# Mutating an antibody Fv against arsenate reductase

The Fv covers a patch of arsenate reductase (glutaredoxin), from a Marinimicrobia bacterium, where helices from the two ends of the sequence meet neighboring strands and loops. The surface mixes aliphatic side chains with a tyrosine and several polar and charged groups.

Target: MRILEDLNIDYEVINYLKDPPSIDDLKIISKKLNLRPKQFIRKGEKDFLNNSINCFIDDDTKLFELMNMYPKIIERPIILINEKGCIGRPPENIYKII

Starting Fv: VH: QVQLVQSGAEVKKPGSSVKVSCKASGGTFSNFSYSWVRQAPGQGLEWMGSISPKKGTTNYAQKFQGRVTITADESTSTAYMELSSLRSEDTAVYYCARADPLVLDHWGQGTLVTVSS VL: DIQMTQSPSSVSASVGDRVTITCRASQGIDMLVNWYQQKPGKAPKLLIYAASFLQSGVPSRFSGSGSGTDFTLTISSLQPEDFATYYCQQFRKLWTFGQGTKVEIK

The predicted pose of the binder on its target:
């Protein structure tokens, strides 16, 4: 994050736990990440396991619905800059979107 | 799909001014920054300045400070570069380039400006 | 201003050769350097961004490395379409291009 501030880049870190993203927001996030929802889902989360979400792993529409319902299964941190985004783990991923 | 289309070639006399346009498509215009880069015949690339329409800020290379003005019109999705007090060494191809936010990944086709007496 | 110094100014090489171009920044710029390819009469084309990331659609024979002040663009096996001029460009503080390196076939 320091490099983004030093470069005066406006960025957003998505906080899923307080403000769960809408299904439309998740589609925008998927486009900015250039990743399908199965590529930014936390498969080790209790909500993922307890709701058998692996049964829908290839169904993008269903995964967006489940991510909206169970926000803890969304990978974090997600950093958005204008039309792009990255998963901020490892932190060096931010260099992919500046 | 991103496209930057520049205005056509110009022939100018020394002491006059030129204004080159760069119409952008693809994405939300104000989310990007727009740079102007020139290239004299047989020479390298030279950054002239940039505009960030969302922030309303401009930056100019020291060499061009006072002679270059970069503007943007969000309603037409067009960036402009105006260079005044033209000299023969200003003969060059002028490129616009777009960044999101800092990497110049899309370039216009270039505009040849010829300054001759 | 941050100056970018490229070397060599030109390279004469054969198809299949490994070509290495270097760029030195006048001060530390982290990984904030891009590499561009330009063919005569064409706009520059981004090859490598942020020192080492390959731009979409660019062949994997192109790679970049370095951080701080010293940066390298490598073409692992030169192809006929790689004859062009190559520029480094810093974006740590505004934008500054190197003077270019012309790659020619021997």
């Amino acid at each position: 994050m320091r490099i983004l501030e030093d470069l005066n880049i406006d960025y957003e870190v998505i906080n899923y736990l307080k403000d769960p993203p809408s299904i439309d927001d998740l589609k925008i996030i998927s486009k900015k990440l250039n990743l399908r929802p199965k590529q930014f889902i936390r498969k080790g989360e209790k909500d993922f396991l307890n709701n058998s979400i692996n049964c829908f792993i290839d169904d993008d529409t269903k995964l967006f619905e489940l991510m909206n319902m169970y926000p803890k299964i969304i990978e974090r941190p997600i950093i958005l800059i204008n039309e792009k985004g990255c998963i901020g783990r490892p932190p060096e991923n931010i260099y992919k979107i500046i | 799909q991103v496209q930057l289309v520049q205005s056509g070639a110009e022939v100018k006399k020394p002491g006059s001014s030129v204004k080159v346009s760069c119409k952008a498509s693809g994405g939300t215009f104000s989310n990007f920054s727009y740079s102007w880069v020139r290239q004299a015949p047989g020479q390298g690339l030279e950054w002239m300045g940039s505009i960030s329409p969302k922030k309303g800020t401009t930056n100019y290379a020291q060499k061009f400070q006072g002679r270059v003005t970069i503007t943007a019109d969000e309603s037409t999705s067009t960036a402009y570069m105006e260079l005044s007090s033209l000299r023969s060494e200003d003969t060059a191809v002028y490129y616009c380039a777009r960044a999101d936010p800092l990497v110049l990944d899309h370039w216009g086709q270039g505009t040849l400006v010829t300054v001759s007496s | 201003d941050i100056q970018m110094t490229q070397s060599p100014s030109s390279v004469s090489a054969s198809v299949g050769d490994r070509v290495t171009i270097t760029c030195r920044a006048s001060q530390g710029i982290d990984m904030l350097v891009n590499w561009y390819q330009q063919k005569p009469g064409k706009a520059p084309k981004l090859l490598i961004y942020a020192a080492s990331f390959l731009q979409s659609g660019v062949p994997s024979r192109f790679s970049g490395s370095g951080s701080g002040t010293d940066f390298t663009l490598t073409i692992s096996s030169l192809q006929p379409e790689d004859f062009a001029t190559y520029y480094c460009q810093q974006f740590r503080k505004l934008w500054t291009f190197g003077q270019g390196t012309k790659v020619e076939i021997k």

All structures and binding outcomes here are computed, not measured. Numbering is sequential along each chain rather than following an antibody scheme. Binder residues are labelled VH or VL, and unlabelled residues belong to the target. Each mutant is built on the best design so far, the working design.

## VH F32L + VH K55M + VL L32W

With these mutations in place, the binder is predicted to fall far short of the starting design. Originally, VH Phe32 rests against Glu83, VH Lys55 hydrogen-bonds to the Asn8 backbone, and VL Leu32 touches Leu7 and Tyr95. Tryptophan may be too bulky for that spot, but the mutant has no reliable pose to inspect.

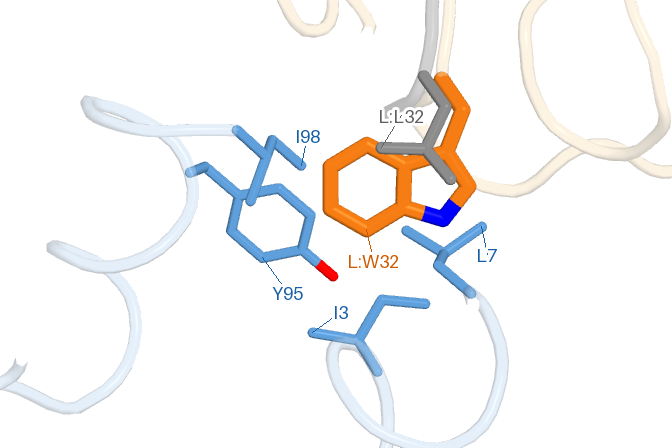
VL L32W is overlaid on the earlier pose near Leu7 and Tyr95, with the old side chain gray, the new one orange and target residues blue. Here and below, any dashes link polar atoms that lie close in one sampled model; the text goes by what most predictions agree on, which may be fewer bonds.

## VH F32L + VH P101R

According to the structural model, this pair sharply decreases binding, leaving no dependable pose. VH Pro101 in CDR-H3 normally nestles against Ile9, Ile81 and Ile98. Arginine would push a charge into that greasy cluster, a plausible cost.

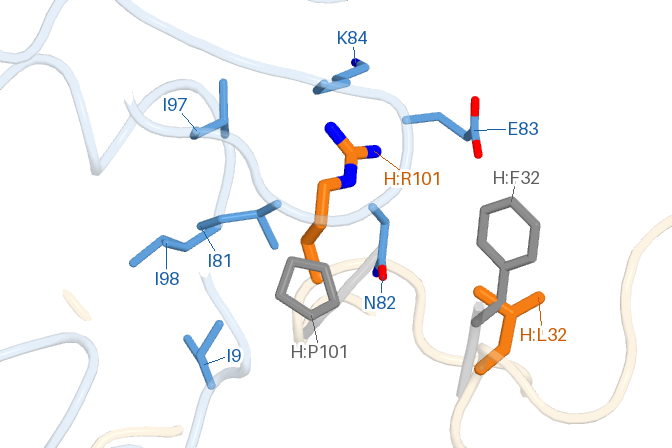
VH P101R and VH F32L are shown with Ile9, Ile81, Glu83 and Ile98.

## VL D30K + VL L32A

These CDR-L1 mutations probably leave the modelled Fv binding much less tightly. VL Asp30 only grazes Ile3 and Tyr95, whereas alanine removes most of the side chain that VL Leu32 lays against Leu7 and Tyr95. Lost packing is a reasonable guess, though the mutant's placement is uncertain.

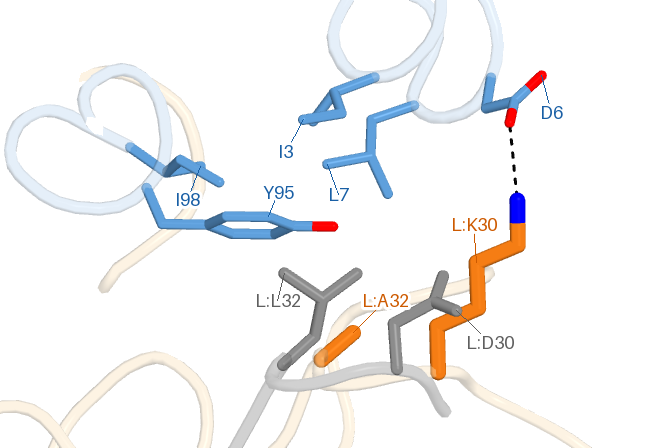
VL L32A and VL D30K appear beside Ile3, Leu7 and Tyr95.

## VH L102G + VL A50L + VL R92W

Relative to the working design, this trio is predicted to strongly disfavor complex formation. Glycine removes the side chain that VH Leu102 sets against Leu7 and Ile9, tryptophan cannot replace the salt bridge from VL Arg92 to Asp6, and leucine may crowd Tyr95 where VL Ala50 fits. No trustworthy pose emerges, and any of them could be responsible.

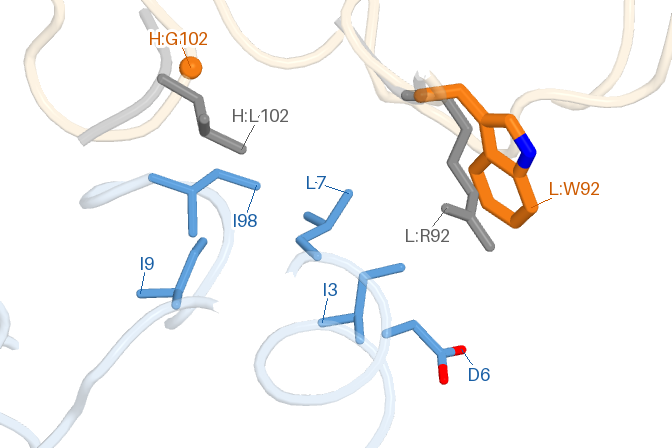
VL R92W and VH L102G are overlaid on the earlier pose near Asp6, Leu7 and Ile9.

## VH D100Y + VH P101L

With both CDR-H3 mutations, the binder is expected to badly underperform the working design and cannot be placed reliably. VH Asp100 hydrogen-bonds with Asn82, Glu83 and Lys84. Tyrosine likely upsets that compact network while leucine reshapes the hydrophobic contact next door.

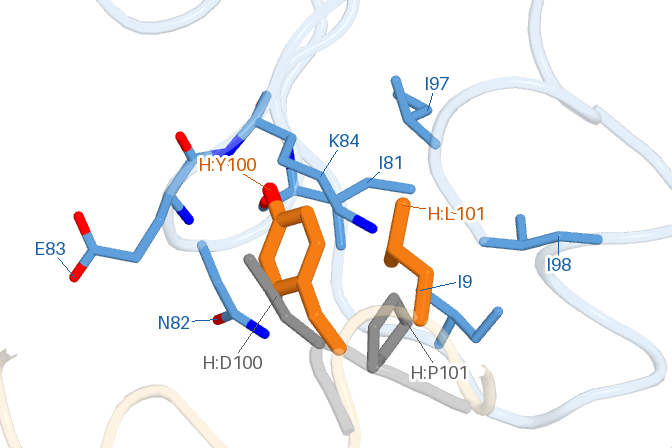
VH D100Y and VH P101L are overlaid on the earlier pose near Ile81, Asn82 and Lys84.

## VH N31Q + VL Y49V + VL F53Y

The model has this combination decreasing binding. In CDR-H1, VH Gln31 still touches Asn82 but lacks the asparagine's hydrogen bonds to Asn82 and Glu83, and VH Phe32 loses Glu83. The shorter framework residue VL Val49 gives up Lys96. VL Tyr53 preserves the ring's contacts with Tyr95 and Lys96, making it the least likely culprit.

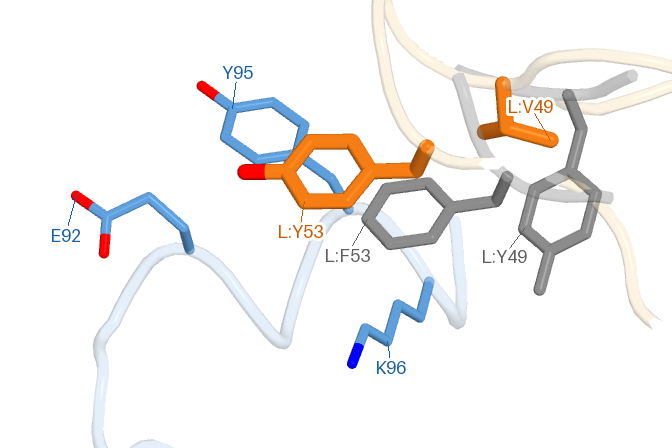
VL F53Y and VL Y49V are shown with Glu92, Tyr95 and Lys96.

## VH D100P + VL L32F

This pair probably loosens binding greatly, as the prediction settles on no clear pose. Proline has neither the carboxylate nor the backbone NH that VH Asp100 can offer around Asn82 and Lys84. Phenylalanine may also fit poorly where VL Leu32 meets Leu7 and Tyr95.

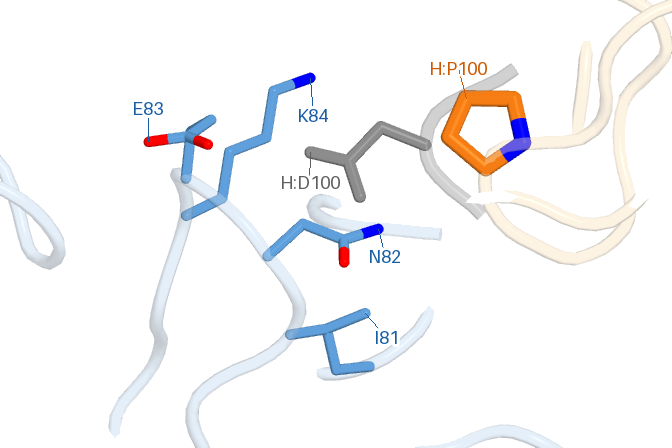
VH D100P appears beside Ile81, Asn82, Glu83 and Lys84.

## VH T28R + VH P101W

Relative to the working design, these mutations seem to strongly disfavor the modelled complex, whose geometry becomes uncertain. VH Thr28 merely brushes Glu83, so suspicion falls on forcing an indole into the space VH Pro101 occupies among the target's isoleucines.

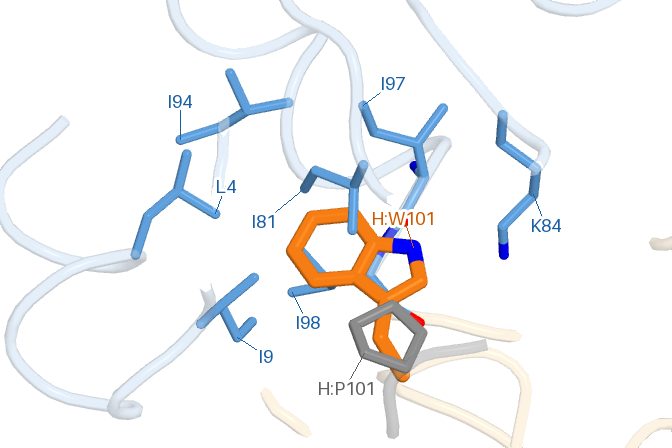
VH P101W is overlaid on the earlier pose among Ile9, Ile81 and Ile98.

## VH K54N + VH P101M

With this pair, the binder is predicted to trail the working design badly, again without a credible pose. VH Lys54 in CDR-H2 hardly reaches Asn82. Methionine is hydrophobic enough for the isoleucines, which suggests that VH Pro101 also contributes shape or rigidity.

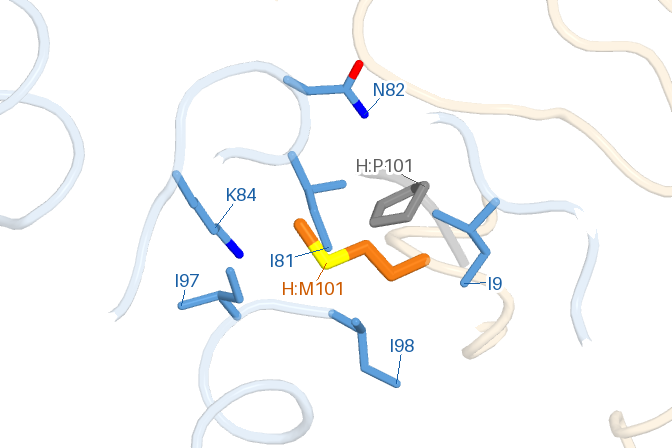
VH P101M is shown with Ile9, Ile81 and Ile98.

## VH L102K + VL M31R

According to the structural model, these mutations increase binding, and both enter the working design. VH Lys102 keeps Leu7 and Ile9 and reaches Ile98, presumably using its aliphatic stem. VL Arg31 lies against Tyr95, which methionine only skimmed, and VL Asp30 gains packing and a hydrogen bond there. Together these apparently outweigh the lost hydrogen bond from VH Asn31 to Glu83.

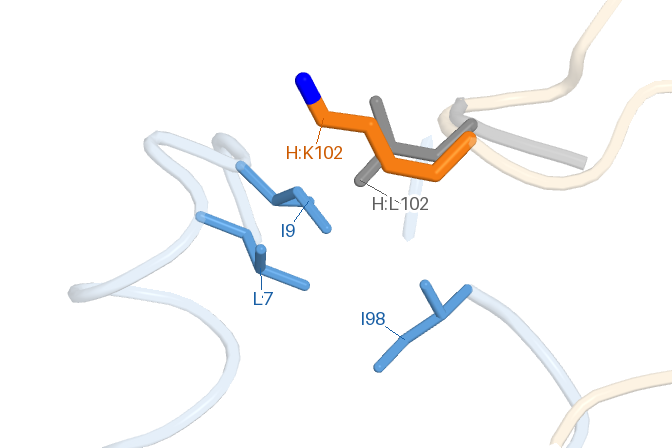
VH L102K appears with Leu7, Ile9 and Ile98.

## VH F32N + VH L104P

This pair probably leaves the modelled Fv binding more tightly, so both are kept. The contacts do not explain it well, since neither new residue steadily touches the target. VL Tyr49 gains a hydrogen bond to the Lys96 backbone, while VH position 32 loses Glu83 and VH Asp100 loses packing against Lys84. Proline might help preorganize CDR-H3.

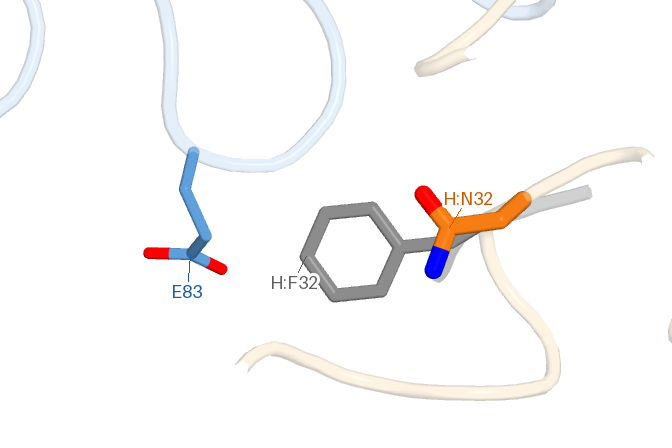
VH F32N is shown near Glu83.

## VH N31D + VH K102I + VL Y49S

With these three in place, the binder is predicted to outbind the working design, and all carry forward. VH Ile102 gives up lysine's hydrogen bond to the Leu7 backbone but lies against Leu7, Ile9 and Ile98, natural partners for a branched hydrocarbon. VH Asp31 adds a backbone hydrogen bond to Asn82, despite the like charge of nearby Glu83. VL Ser49 lets go of Lys96, while VL Phe53 picks up Glu92 and VL Arg92 adds packing against Asp6. No single mutation can take the credit.

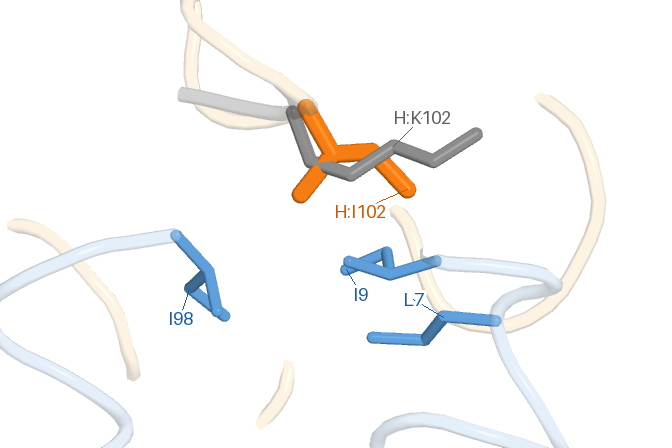
VH K102I appears with Leu7, Ile9 and Ile98.

## VH D100L + VL F53Q

In the model, this pair greatly decreases binding. VH Leu100 keeps the backbone hydrogen bond to Lys84 but loses aspartate's salt bridge there and its hydrogen bond to Asn82. VH Asp31 also loses its bond to Asn82. In CDR-L2, VL Gln53 touches only Tyr95, where the phenyl ring also spanned Glu92 and Lys96.

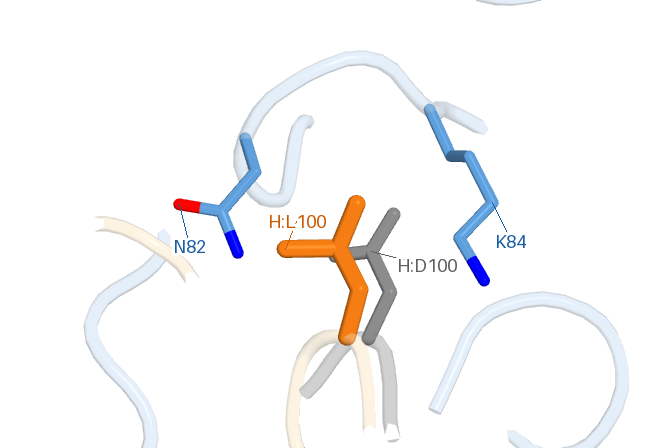
VH D100L is shown beside Asn82 and Lys84.

## VH D31N + VH I102P + VL R31M

Much looser binding is expected from this trio, which has no convincing pose. Two mutations restore starting residues facing Asn82 and Tyr95. The proline removes a backbone NH, so it may break the main-chain hydrogen bond between VH Ile102 and Ile98, besides shrinking the hydrophobic contact.

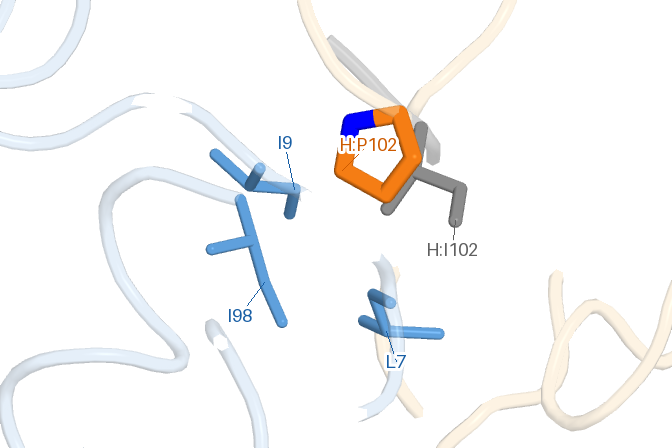
VH I102P appears with Leu7, Ile9 and Ile98.

## VH D31N + VL L32M + VL R92Y

Relative to the working design, this set is predicted to strongly disfavor complex formation. VL Tyr92 in CDR-L3 forfeits the Asp6 salt bridge, VL Met32 loses leucine's contact with Ile3, and VH Ile102 no longer packs against Leu7 or Ile98. VH Asn31 holds on to Asn82, so the VL mutations look more responsible.

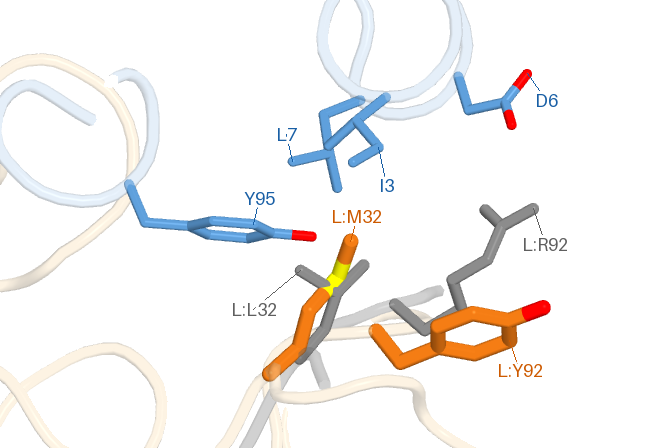
VL L32M and VL R92Y are shown with Ile3, Asp6, Leu7 and Tyr95.

## VH D100E + VL R31G + VL A50D

With these mutations, the modelled binder falls far behind the working design and has no well-defined pose. Glutamate keeps the charge of VH Asp100 but may be too long for Asn82 and Lys84. Meanwhile, Tyr95 would lose the VL Arg31 side chain and face a carboxylate in place of the VL Ala50 methyl.

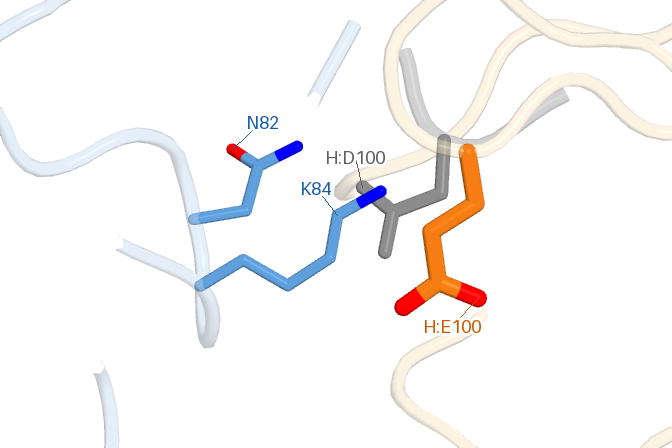
VH D100E is overlaid on the earlier pose beside Asn82 and Lys84.

## VH D31N + VH P101L + VH I102V

According to the structural model, this combination decreases binding steeply. VH Leu101 still touches all three isoleucines, but neighboring VH Asp100 loses its hydrogen bonds to Asn82 and Lys84, and VH Asn31 scarcely meets Asn82. The shorter VH Val102 misses Leu7. Possibly the proline helps hold the loop in position for its polar contacts.

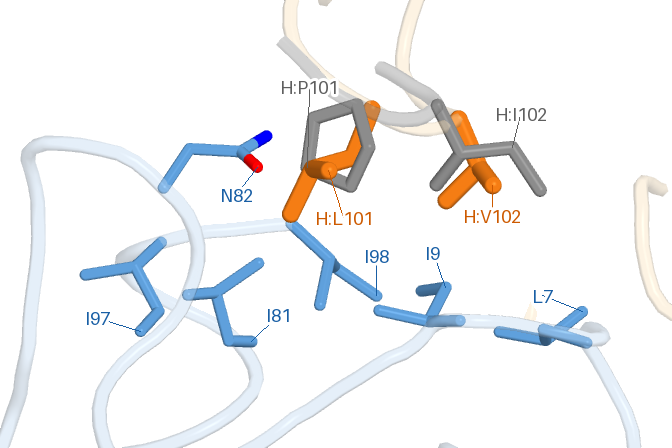
VH P101L and VH I102V appear with Leu7, Ile9, Ile81 and Ile98.

## VH K55H + VL R31F

This pair probably leaves the modelled Fv binding less tightly. In CDR-H2, VH His55 trades the hydrogen bond to the Asn8 backbone for one to Asp10. VL Phe31 touches Tyr95 as arginine did, but VL Phe53 loses Glu92. These modest shifts do not point to a clear cause.

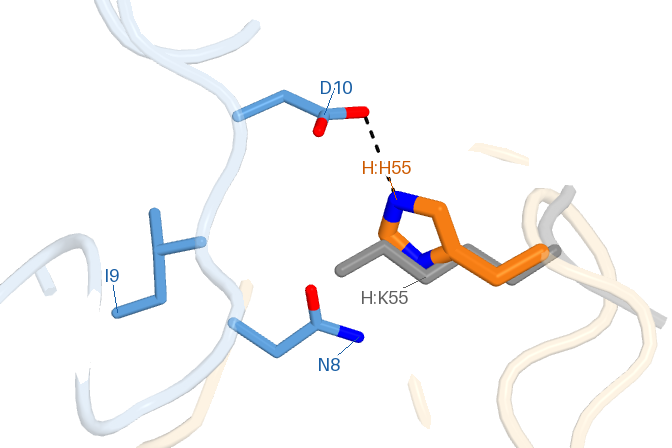
VH K55H is shown with Asn8, Ile9 and Asp10.

## What this target wants from a binder

The best design overall carries VH N31D + VH F32N + VH L102I + VH L104P + VL M31R + VL Y49S. It is predicted to bind far better than the start, with a confidently modelled interface.

Final Fv: VH: QVQLVQSGAEVKKPGSSVKVSCKASGGTFSDNSYSWVRQAPGQGLEWMGSISPKKGTTNYAQKFQGRVTITADESTSTAYMELSSLRSEDTAVYYCARADPIVPDHWGQGTLVTVSS VL: DIQMTQSPSSVSASVGDRVTITCRASQGIDRLVNWYQQKPGKAPKLLISAASFLQSGVPSRFSGSGSGTDFTLTISSLQPEDFATYYCQQFRKLWTFGQGTKVEIK

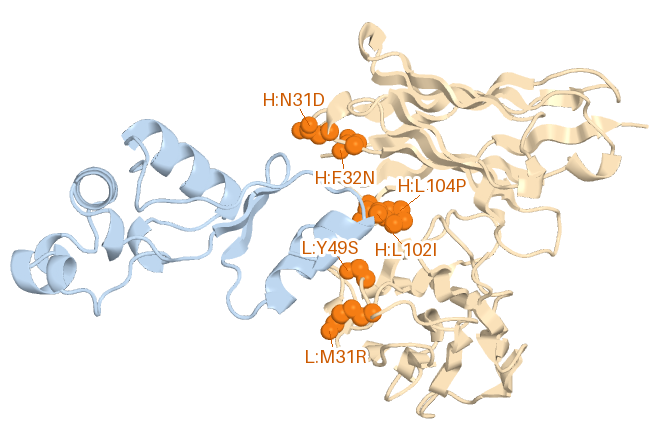
The final complex shows the target in pale blue, the binder in pale orange and the side chains that differ from the start as orange spheres.

The predictions favor a compact, hydrophobic CDR-H3 against Leu7, Ile9, Ile81 and Ile98. That means VH Pro101 followed by a side chain with enough aliphatic reach, such as VH Ile102, which joins VH Val103 in backbone hydrogen bonds with Ile98. Alongside, they favor the short, acidic VH Asp100 for Asn82 and Lys84, supported by VH Asp31 at Asn82 and VH Lys55 at Asn8.

Around Tyr95, they favor the long VL Arg31, aliphatic VL Leu32, small VL Ala50 and aromatic VL Phe53. VL Phe91 adds a ring against Ile98, and VL Arg92 supplies a positive charge for Asp6.

They argue against replacing VH Asp100, VH Pro101, VL Leu32 or VL Arg92, and against shrinking VH position 102. Every mutant combines several mutations, so these single-position preferences remain inferences.